# Minibinder mutations against phosphoribosylglycinamide formyltransferase

The target is a bacterial phosphoribosylglycinamide formyltransferase.

Target sequence: MKKIVVFTSGNGSNFEAILQAIEDKTLVAQVVGLICDHADAYCLTRAKNRSIQTALFLRKDFTDKAQMDEAIANQCQIWQAEWLVLAGYMRLISNPILQRYPKHIVNIHPSLLPLYRGKDAIGQAIAAGEKTMGISIHYVDEGMDTGEIIAQFPFEVLEGEDRHTIETRLHALEHKVYPAVLRQLMEENT

Starting minibinder: MSEVFRRLKERYRRNGGRLTKREFREIVRESGISLEELQEEFARSTRESDIDEVSFLAKFAILLR

The two are predicted to dock like this:
């Protein structure tokens, strides 16, 4: 059974989907901890409700990002993490973490990368008039959404859909595909 | 659902939830489907997934890379 640490900055809806997939036994893994960088993030409540350990790392408590990521990497090792799963984590991952988890850090992004890297990918795609949007799941390297692509899922925008409906449908797709891709990765590396 | 997706899903199920890149390429080649047509079919399939089909679609998406 693979030990995973989830990284989240906010609501944690993908974190919730991963937890539900583990409970449903469609994903055979153990979440050994949640890393969070915001004290008021709802993901902390989701973890508490399931007795999952959390560790809070506030950027202001560290001299620089490298010192923060060194502390995070140390915590992941204390939890004996094998995979690091980014699920709405808004900070770049730097060398202290990258060097300790080569090819074992994954992220999900709501665009067909390399299109619409960075913030508000959904809004960018809608503003561009895209008829096909999508989701990319990728390994994490030092760049923002630049790592090797693992899988992509196209998503058709229906005529007349507003942004809220598009976001709701896209996030529902994320909640289905992220646990399923994690299952495939963890079965292959068993 | 297109014939190629049906064949891939049947092979995936027959293998106990597994599908090799070689099997994937062989079935796709035998179908004669273009990459563009395959991607369009994939886009339609992502709207209709149940939990069992999502596991297949995840493997499909990985192998398409």
């Amino acid at each position: 059974m693979k030990k995973i640490v989830v990284f989240t900055s906010g609501n944690g809806s993908n974190f919730e989907a991963i937890l539900q997939a583990i409970e449903d036994k469609t994903l055979v893994a153990q979440v050994v901890g949640l890393i969070c960088d915001h004290a008021d993030a709802y993901c902390l409540t989701r973890a508490k409700n399931r007795s999952i350990q959390t560790a809070l790392f506030l950027r202001k408590d560290f001299t620089d990002k490298a010192q923060m990521d060194e502390a995070i990497a140390n915590q992941c090792q204390i939890w004996q993490a094998e995979w690091l799963v980014l699920a709405g984590y808004m900070r770049l991952i730097s060398n202290p973490i990258l060097q300790r988890y080569p090819k074992h850090i994954v992220n999900i992004h709501p665009s067909l990368l390399p299109l619409y890297r960075g913030k508000d990918a959904i809004g960018q795609a809608i503003a561009a008039g895209e008829k096909t949007m999508g989701i990319s799941i990728h390994y994490v390297d030092e760049g923002m959404d630049t790592g090797e692509i693992i899988a992509q899922f196209p998503f058709e925008v229906l005529e007349g859909e507003d942004r809220h409906t598009i976001e709701t449908r896209l996030h529902a797709l994320e909640h289905k595909v992220y646990p399923a891709v994690l299952r495939q990765l963890m079965e292959e590396n068993t | 659902m297109s014939e190629v997706f049906r064949r891939l899903k049947e092979r995936y199920r027959r293998n106990g939830g597994r599908l090799t890149k070689r099997e994937f390429r062989e079935i796709v080649r035998e179908s004669g489907i273009s990459l563009e047509e395959l991607q369009e079919e994939f886009a339609r399939s992502t709207r209709e997934s149940d939990i069992d089909e999502v596991s297949f679609l995840a493997k499909f998406a990985i192998l398409l890379r």

All structures and binding outcomes here are computed predictions, not measurements.

## Round 1: Phe42Ala and Ala43Ser

With Phe42Ala and Ala43Ser, the modelled interface deteriorates sharply. In helix 3 of the starting binder, Phe42 packs against the target's Phe153 and Pro154, and Ala43 also meets Pro154. The variant has no reliable placement, plausibly because it offers this hydrophobic strand less bulk and more polarity.

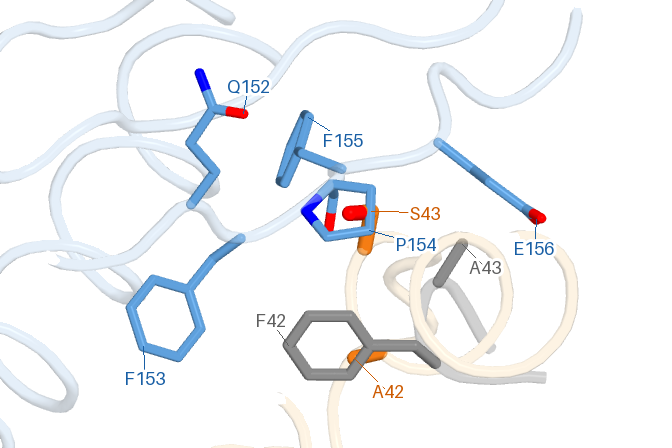
Phe42Ala and Ala43Ser on the earlier pose near target Phe153 and Pro154, with old side chains gray, new ones orange and target residues blue. In every panel, a dashed line is a polar contact in that particular model; a bond that most other predictions lack is treated as absent in the text.

## Round 2: Glu40Arg and Arg65Gln

Glu40Arg and Arg65Gln are predicted to boost binding, and this variant becomes the incumbent, the best design so far. Binder position 40 makes no lasting contact before or after, and the terminal Gln65 rests on target Ile149 as arginine did. The contacts do not explain the gain.

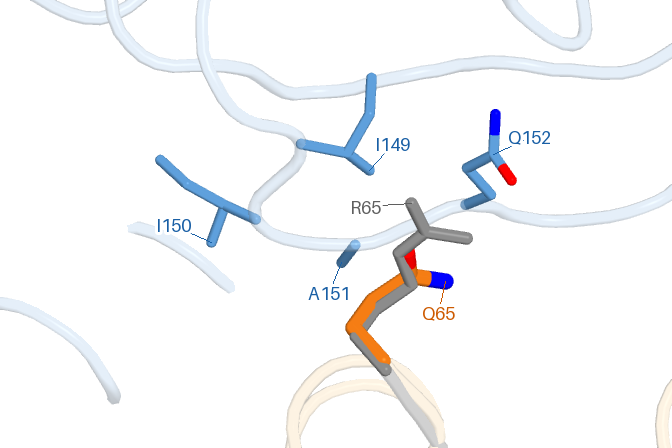
Arg65Gln beside target Ile149 and Ile150.

## Round 3: Phe42Thr and Gln65Phe

Computed binding goes down steeply with Phe42Thr and Gln65Phe. The incumbent uses these positions to cover the target's Phe153, Pro154 and Ile149, whereas the variant cannot be placed with confidence. Threonine may be too small and polar for position 42, though the new phenylalanine could also be responsible.

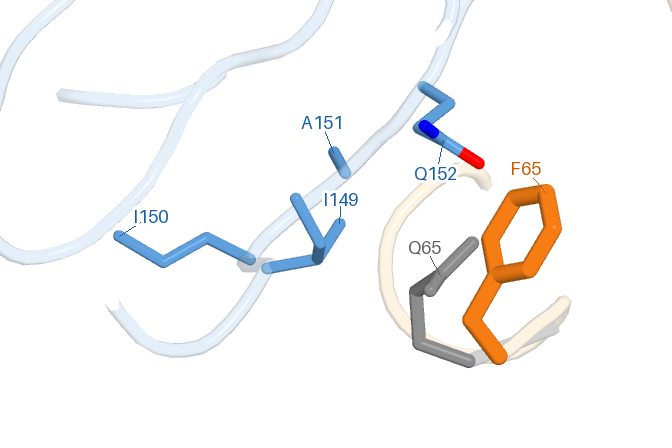
Gln65Phe on the earlier pose, near target Ile149 and Ala151.

## Round 4: Ala58Ser and Ala61Glu

Ala58Ser with Ala61Glu is predicted to be strongly deleterious. In binder helix 4, Ala58 sits against target Ala180 and Val181, and Ala61 against Ala151 and Phe153. No dependable pose remains, which suggests that this nonpolar surface accommodates a hydroxyl or a charge poorly.

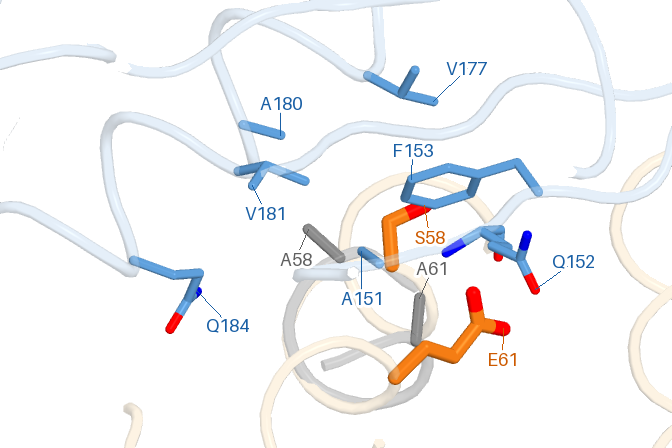
Ala58Ser and Ala61Glu on the earlier pose, facing target Ala151, Phe153, Ala180 and Val181.

## Round 5: Thr46Ile and Ile51Phe

The modelled interface improves with Thr46Ile and Ile51Phe, and both are kept. In binder helix 3, position 46 trades a hydrogen bond to the backbone of target Pro154 for packing on Pro154 and Leu173. In helix 4, Phe51 reaches target Lys176, where isoleucine had no steady partner. The added nonpolar contact probably outweighs the lost bond.

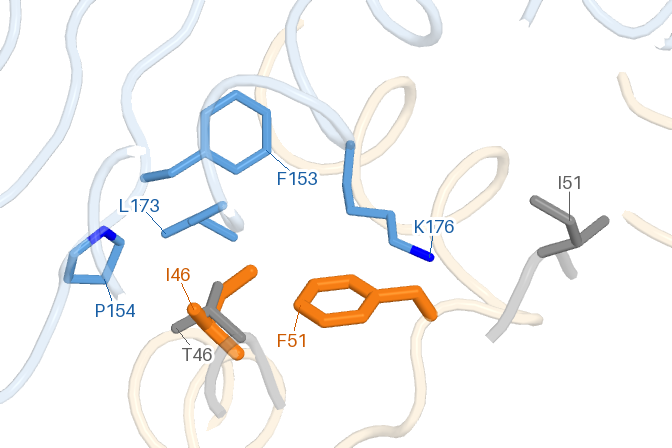
Thr46Ile and Ile51Phe with target Pro154, Leu173 and Lys176.

## Round 6: Phe51Tyr and Ser55Gly

Phe51Tyr and Ser55Gly are predicted to be roughly neutral, so the incumbent stays. Tyrosine preserves the ring's packing on target Lys176. Binder Ser55 only grazes target Arg183 and Gln184, so glycine presumably has little to lose. The salt bridge from binder Arg47 to target Glu156 also disappears, with no evident net cost.

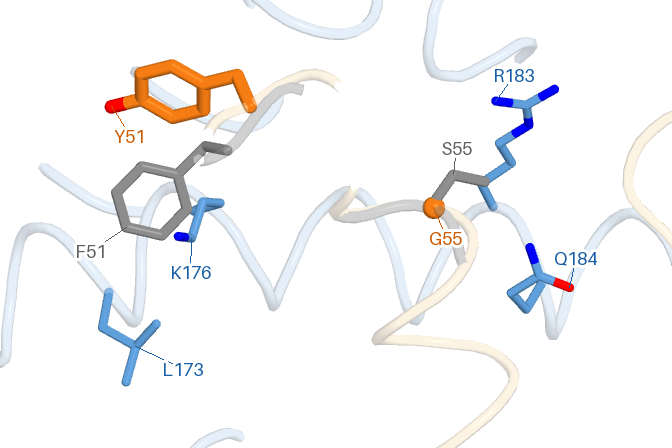
Phe51Tyr and Ser55Gly near target Lys176, Arg183 and Gln184.

## Round 7: Val54Asp, Ala61Leu and Gln65Phe

Together, Val54Asp, Ala61Leu and Gln65Phe are predicted to diminish binding greatly, leaving no credible pose. Aspartate puts a charge where valine packed on target Lys176 and Ala180. Leucine may crowd target Ala151 and Phe153, and phenylalanine again replaces the glutamine beside target Ile149. Their effects cannot be separated.

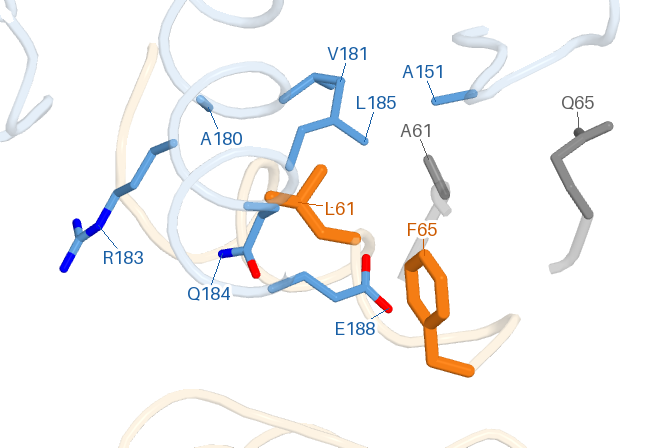
Ala61Leu and Gln65Phe on the earlier pose, with target Ala151, Val181 and Gln184.

## Round 8: Ile46Val, Ser49Ala and Ser55Leu

With Ile46Val, Ser49Ala and Ser55Leu, computed binding goes up, giving a new incumbent. Val46 keeps target Leu173 and exchanges Pro154 for Phe153. Loop position 49, previously unengaged, forms a backbone hydrogen bond to target Lys176. Leu55 packs on target Ala180 and Arg183 and makes a backbone hydrogen bond with Gln184. Leucine plausibly fills space that serine left open, although the gain belongs to the whole set.

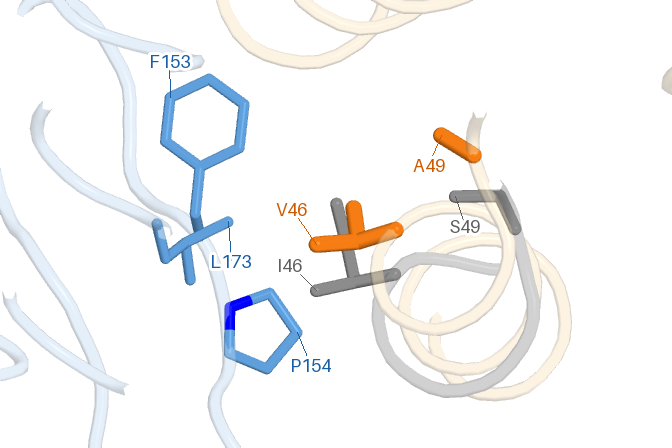
Ile46Val and Ser49Ala near target Phe153, Pro154 and Leu173.

## Round 9: Val46Ile, Ala49Asp and Lys59Arg

Val46Ile, Ala49Asp and Lys59Arg make the modelled interface deteriorate markedly. Ile46 keeps valine's partners, while Asp49 swaps the backbone bond with target Lys176 for a salt bridge. Arg59 retains lysine's salt bridge to target Glu188 but no longer packs on Gln184.

Binder Phe51 gains contact with target Lys176, but Val54 loses Ala180 and Leu55 loses its bond to Gln184. The new charge pair apparently cannot offset a looser helix 4.

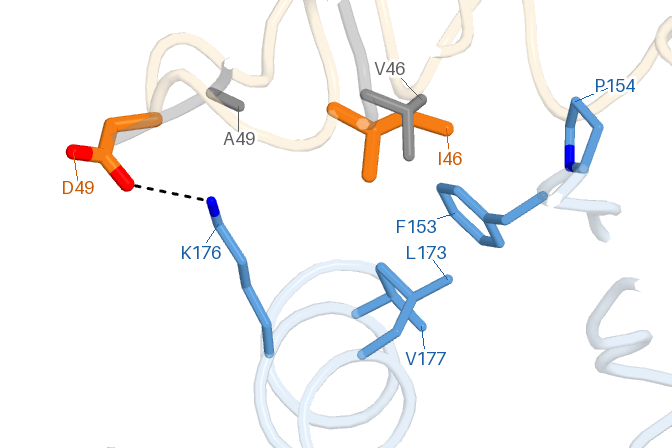
Val46Ile and Ala49Asp with target Phe153, Leu173 and Lys176.

## Round 10: Arg47Lys and Leu57Ala

Arg47Lys and Leu57Ala are predicted to be highly deleterious. Binder Arg47 pairs with target Glu156, but lysine lies near the like-charged Arg169 instead. Position 57 only brushes target Phe153 either way, so its leucine may matter more to the binder's own fold.

Binder Gln39 and Val46 gain contacts, but Phe42 leaves target Phe153 and Pro154, and Tyr12 loses its hydrogen bond to target Gln184. Repulsion and lost packing could both contribute.

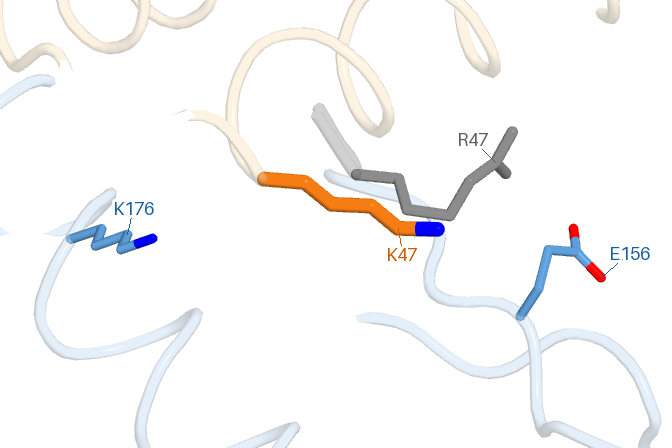
Arg47Lys with target Glu156 and Lys176.

## Round 11: Leu55Trp and Gln65Tyr

Computed binding goes far down with Leu55Trp and Gln65Tyr, and no trustworthy pose emerges. Tryptophan may be too bulky for leucine's place against target Ala180 and Arg183. Tyrosine, replacing the glutamine at target Ile149, is another suspect, since variants with phenylalanine there also fare badly.

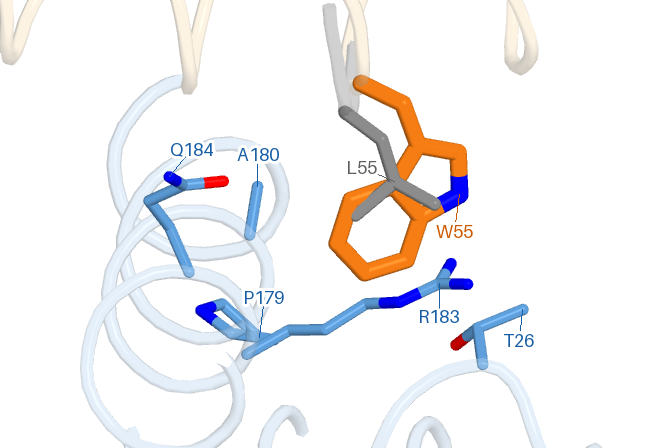
Leu55Trp near target Ala180, Arg183 and Gln184.

## Round 12: Val46Ala and Val54Tyr

Val46Ala plus Val54Tyr is predicted to diminish binding severely. The incumbent's Val46 touches target Phe153 and Leu173, and its Val54 touches Lys176, Val177 and Ala180. The variant's placement is uncertain: alanine may leave a gap, while tyrosine may overfill the space against the target helix.

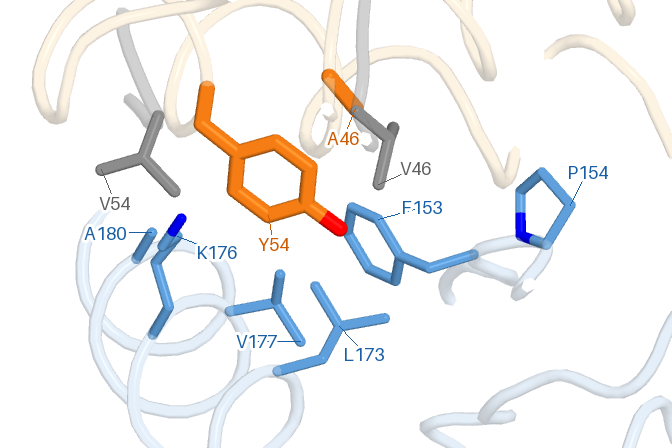
Val46Ala and Val54Tyr on the earlier pose, near target Phe153, Leu173, Val177 and Ala180.

## Round 13: Phe42Ala, Ala61Phe and Ile62Thr

Under Phe42Ala, Ala61Phe and Ile62Thr, the modelled interface deteriorates substantially and the binder shifts. Ala42 lets go of target Phe153 and Pro154, which Phe61 now covers along with Gln152. Thr62 only skims target Ile150, whereas isoleucine packed on Gln184.

Binder Gln39 gains target Pro154, and Val46 and Arg47 gain backbone bonds to Lys176. However, binder Ala58 leaves target Ala180, and Tyr12 and Leu55 lose their bonds to Gln184. The larger residue at 61 may lever helix 4 away.

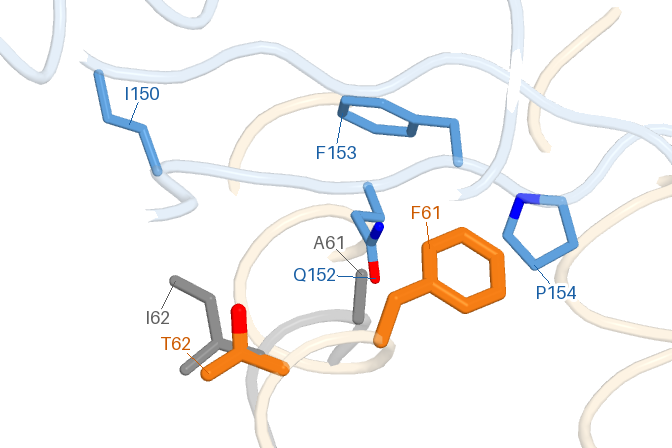
Ala61Phe and Ile62Thr near target Ile150, Gln152 and Phe153, with the old binder laid onto the new pose.

## Round 14: Arg47Tyr and Leu55Ile

Arg47Tyr and Leu55Ile are predicted to diminish binding. Tyrosine replaces the salt bridge to target Glu156 with packing and a hydrogen bond to its backbone. Ile55 keeps target Arg183 and Gln184 but misses Ala180, and binder Val46 loses target Leu173. Because round 6 tolerates losing the salt bridge, reduced packing seems the likelier cause.

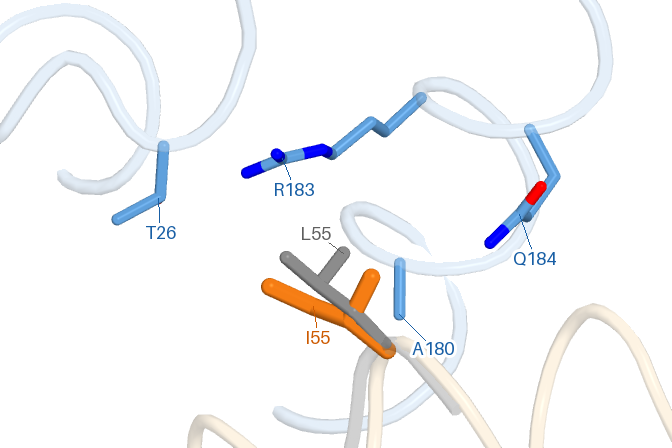
Leu55Ile beside target Ala180, Arg183 and Gln184.

## Round 15: Phe42Ile and Arg47Ser

Phe42Ile with Arg47Ser is predicted to be beneficial, and the variant becomes the incumbent. Ile42 holds target Phe153 but releases Pro154, which binder Gln39 picks up, and binder Ala43 gains Phe153. Ser47 gives up the salt bridge to target Glu156 and, like Val46, forms a backbone hydrogen bond with Lys176.

Smaller side chains may let helix 3 settle more snugly. That seems to outweigh binder Tyr12 losing target Gln184 and Val54 losing Lys176 and Ala180.

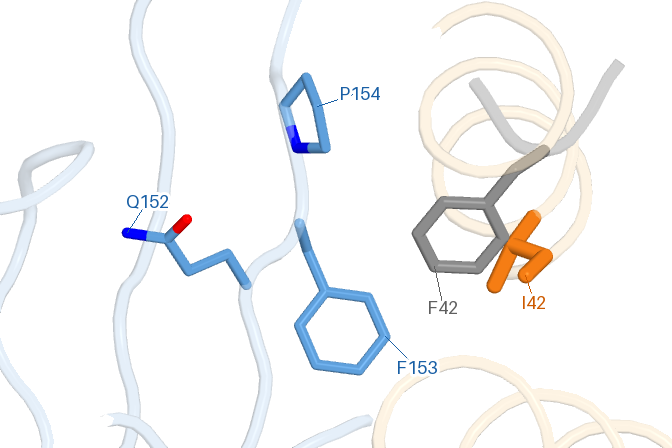
Phe42Ile beside target Phe153 and Pro154.

## Round 16: Gln39Phe and Phe51Ile

Computed binding goes down heavily with Gln39Phe and Phe51Ile, and the complex has no reliable arrangement. In the incumbent, Gln39 lies on target Pro154 and Phe51 on target Thr26. A ring at 39 may crowd the strand, or isoleucine may fall short of Thr26, although earlier designs do dock with Ile51.

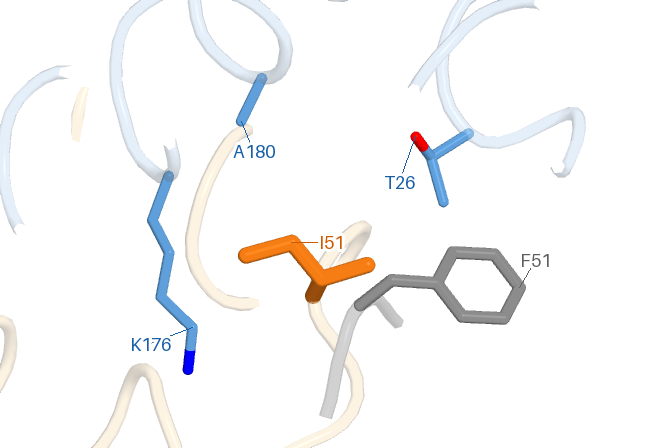
Phe51Ile on the earlier pose, near target Thr26, Lys176 and Ala180.

## The final design and the target's preferences

The best design is the round 15 variant, with a confidently modelled interface and far better predicted binding than the start. It carries Glu40Arg, Phe42Ile, Thr46Val, Arg47Ser, Ser49Ala, Ile51Phe, Ser55Leu and Arg65Gln.

Final sequence: MSEVFRRLKERYRRNGGRLTKREFREIVRESGISLEELQREIARSVSEADFDEVLFLAKFAILLQ

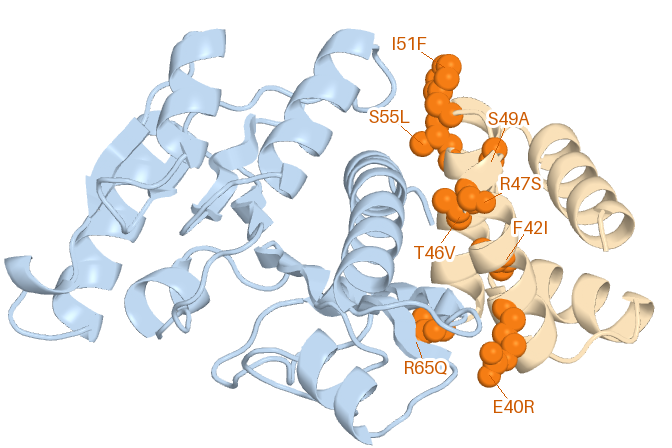
The final complex, with the target pale blue, the binder pale orange and side chains that differ from the start as orange spheres.

The predictions favor close, mostly nonpolar packing across the target's Ile149–Pro154 stretch and Leu173–Gln184 helix. In binder helix 3, this means a sizeable hydrophobe at 42 and alanine at 43 against target Phe153, with a branched hydrophobe at 46 against Leu173. Small residues at 47 and 49 accompany backbone hydrogen bonds to target Lys176.

In helix 4, they favor an aromatic at 51, valine at 54, leucine at 55 over target Ala180, and alanines at 58 and 61. The binder's Lys59 and Ile62 pack on target Gln184, and its Gln65 rests on Ile149.

Because every variant combines mutations, these preferences are inferences. The predictions argue against alanine or threonine at binder position 42, bulk or charge at 54 and 61, aromatics at 65, and trading close packing for salt bridges.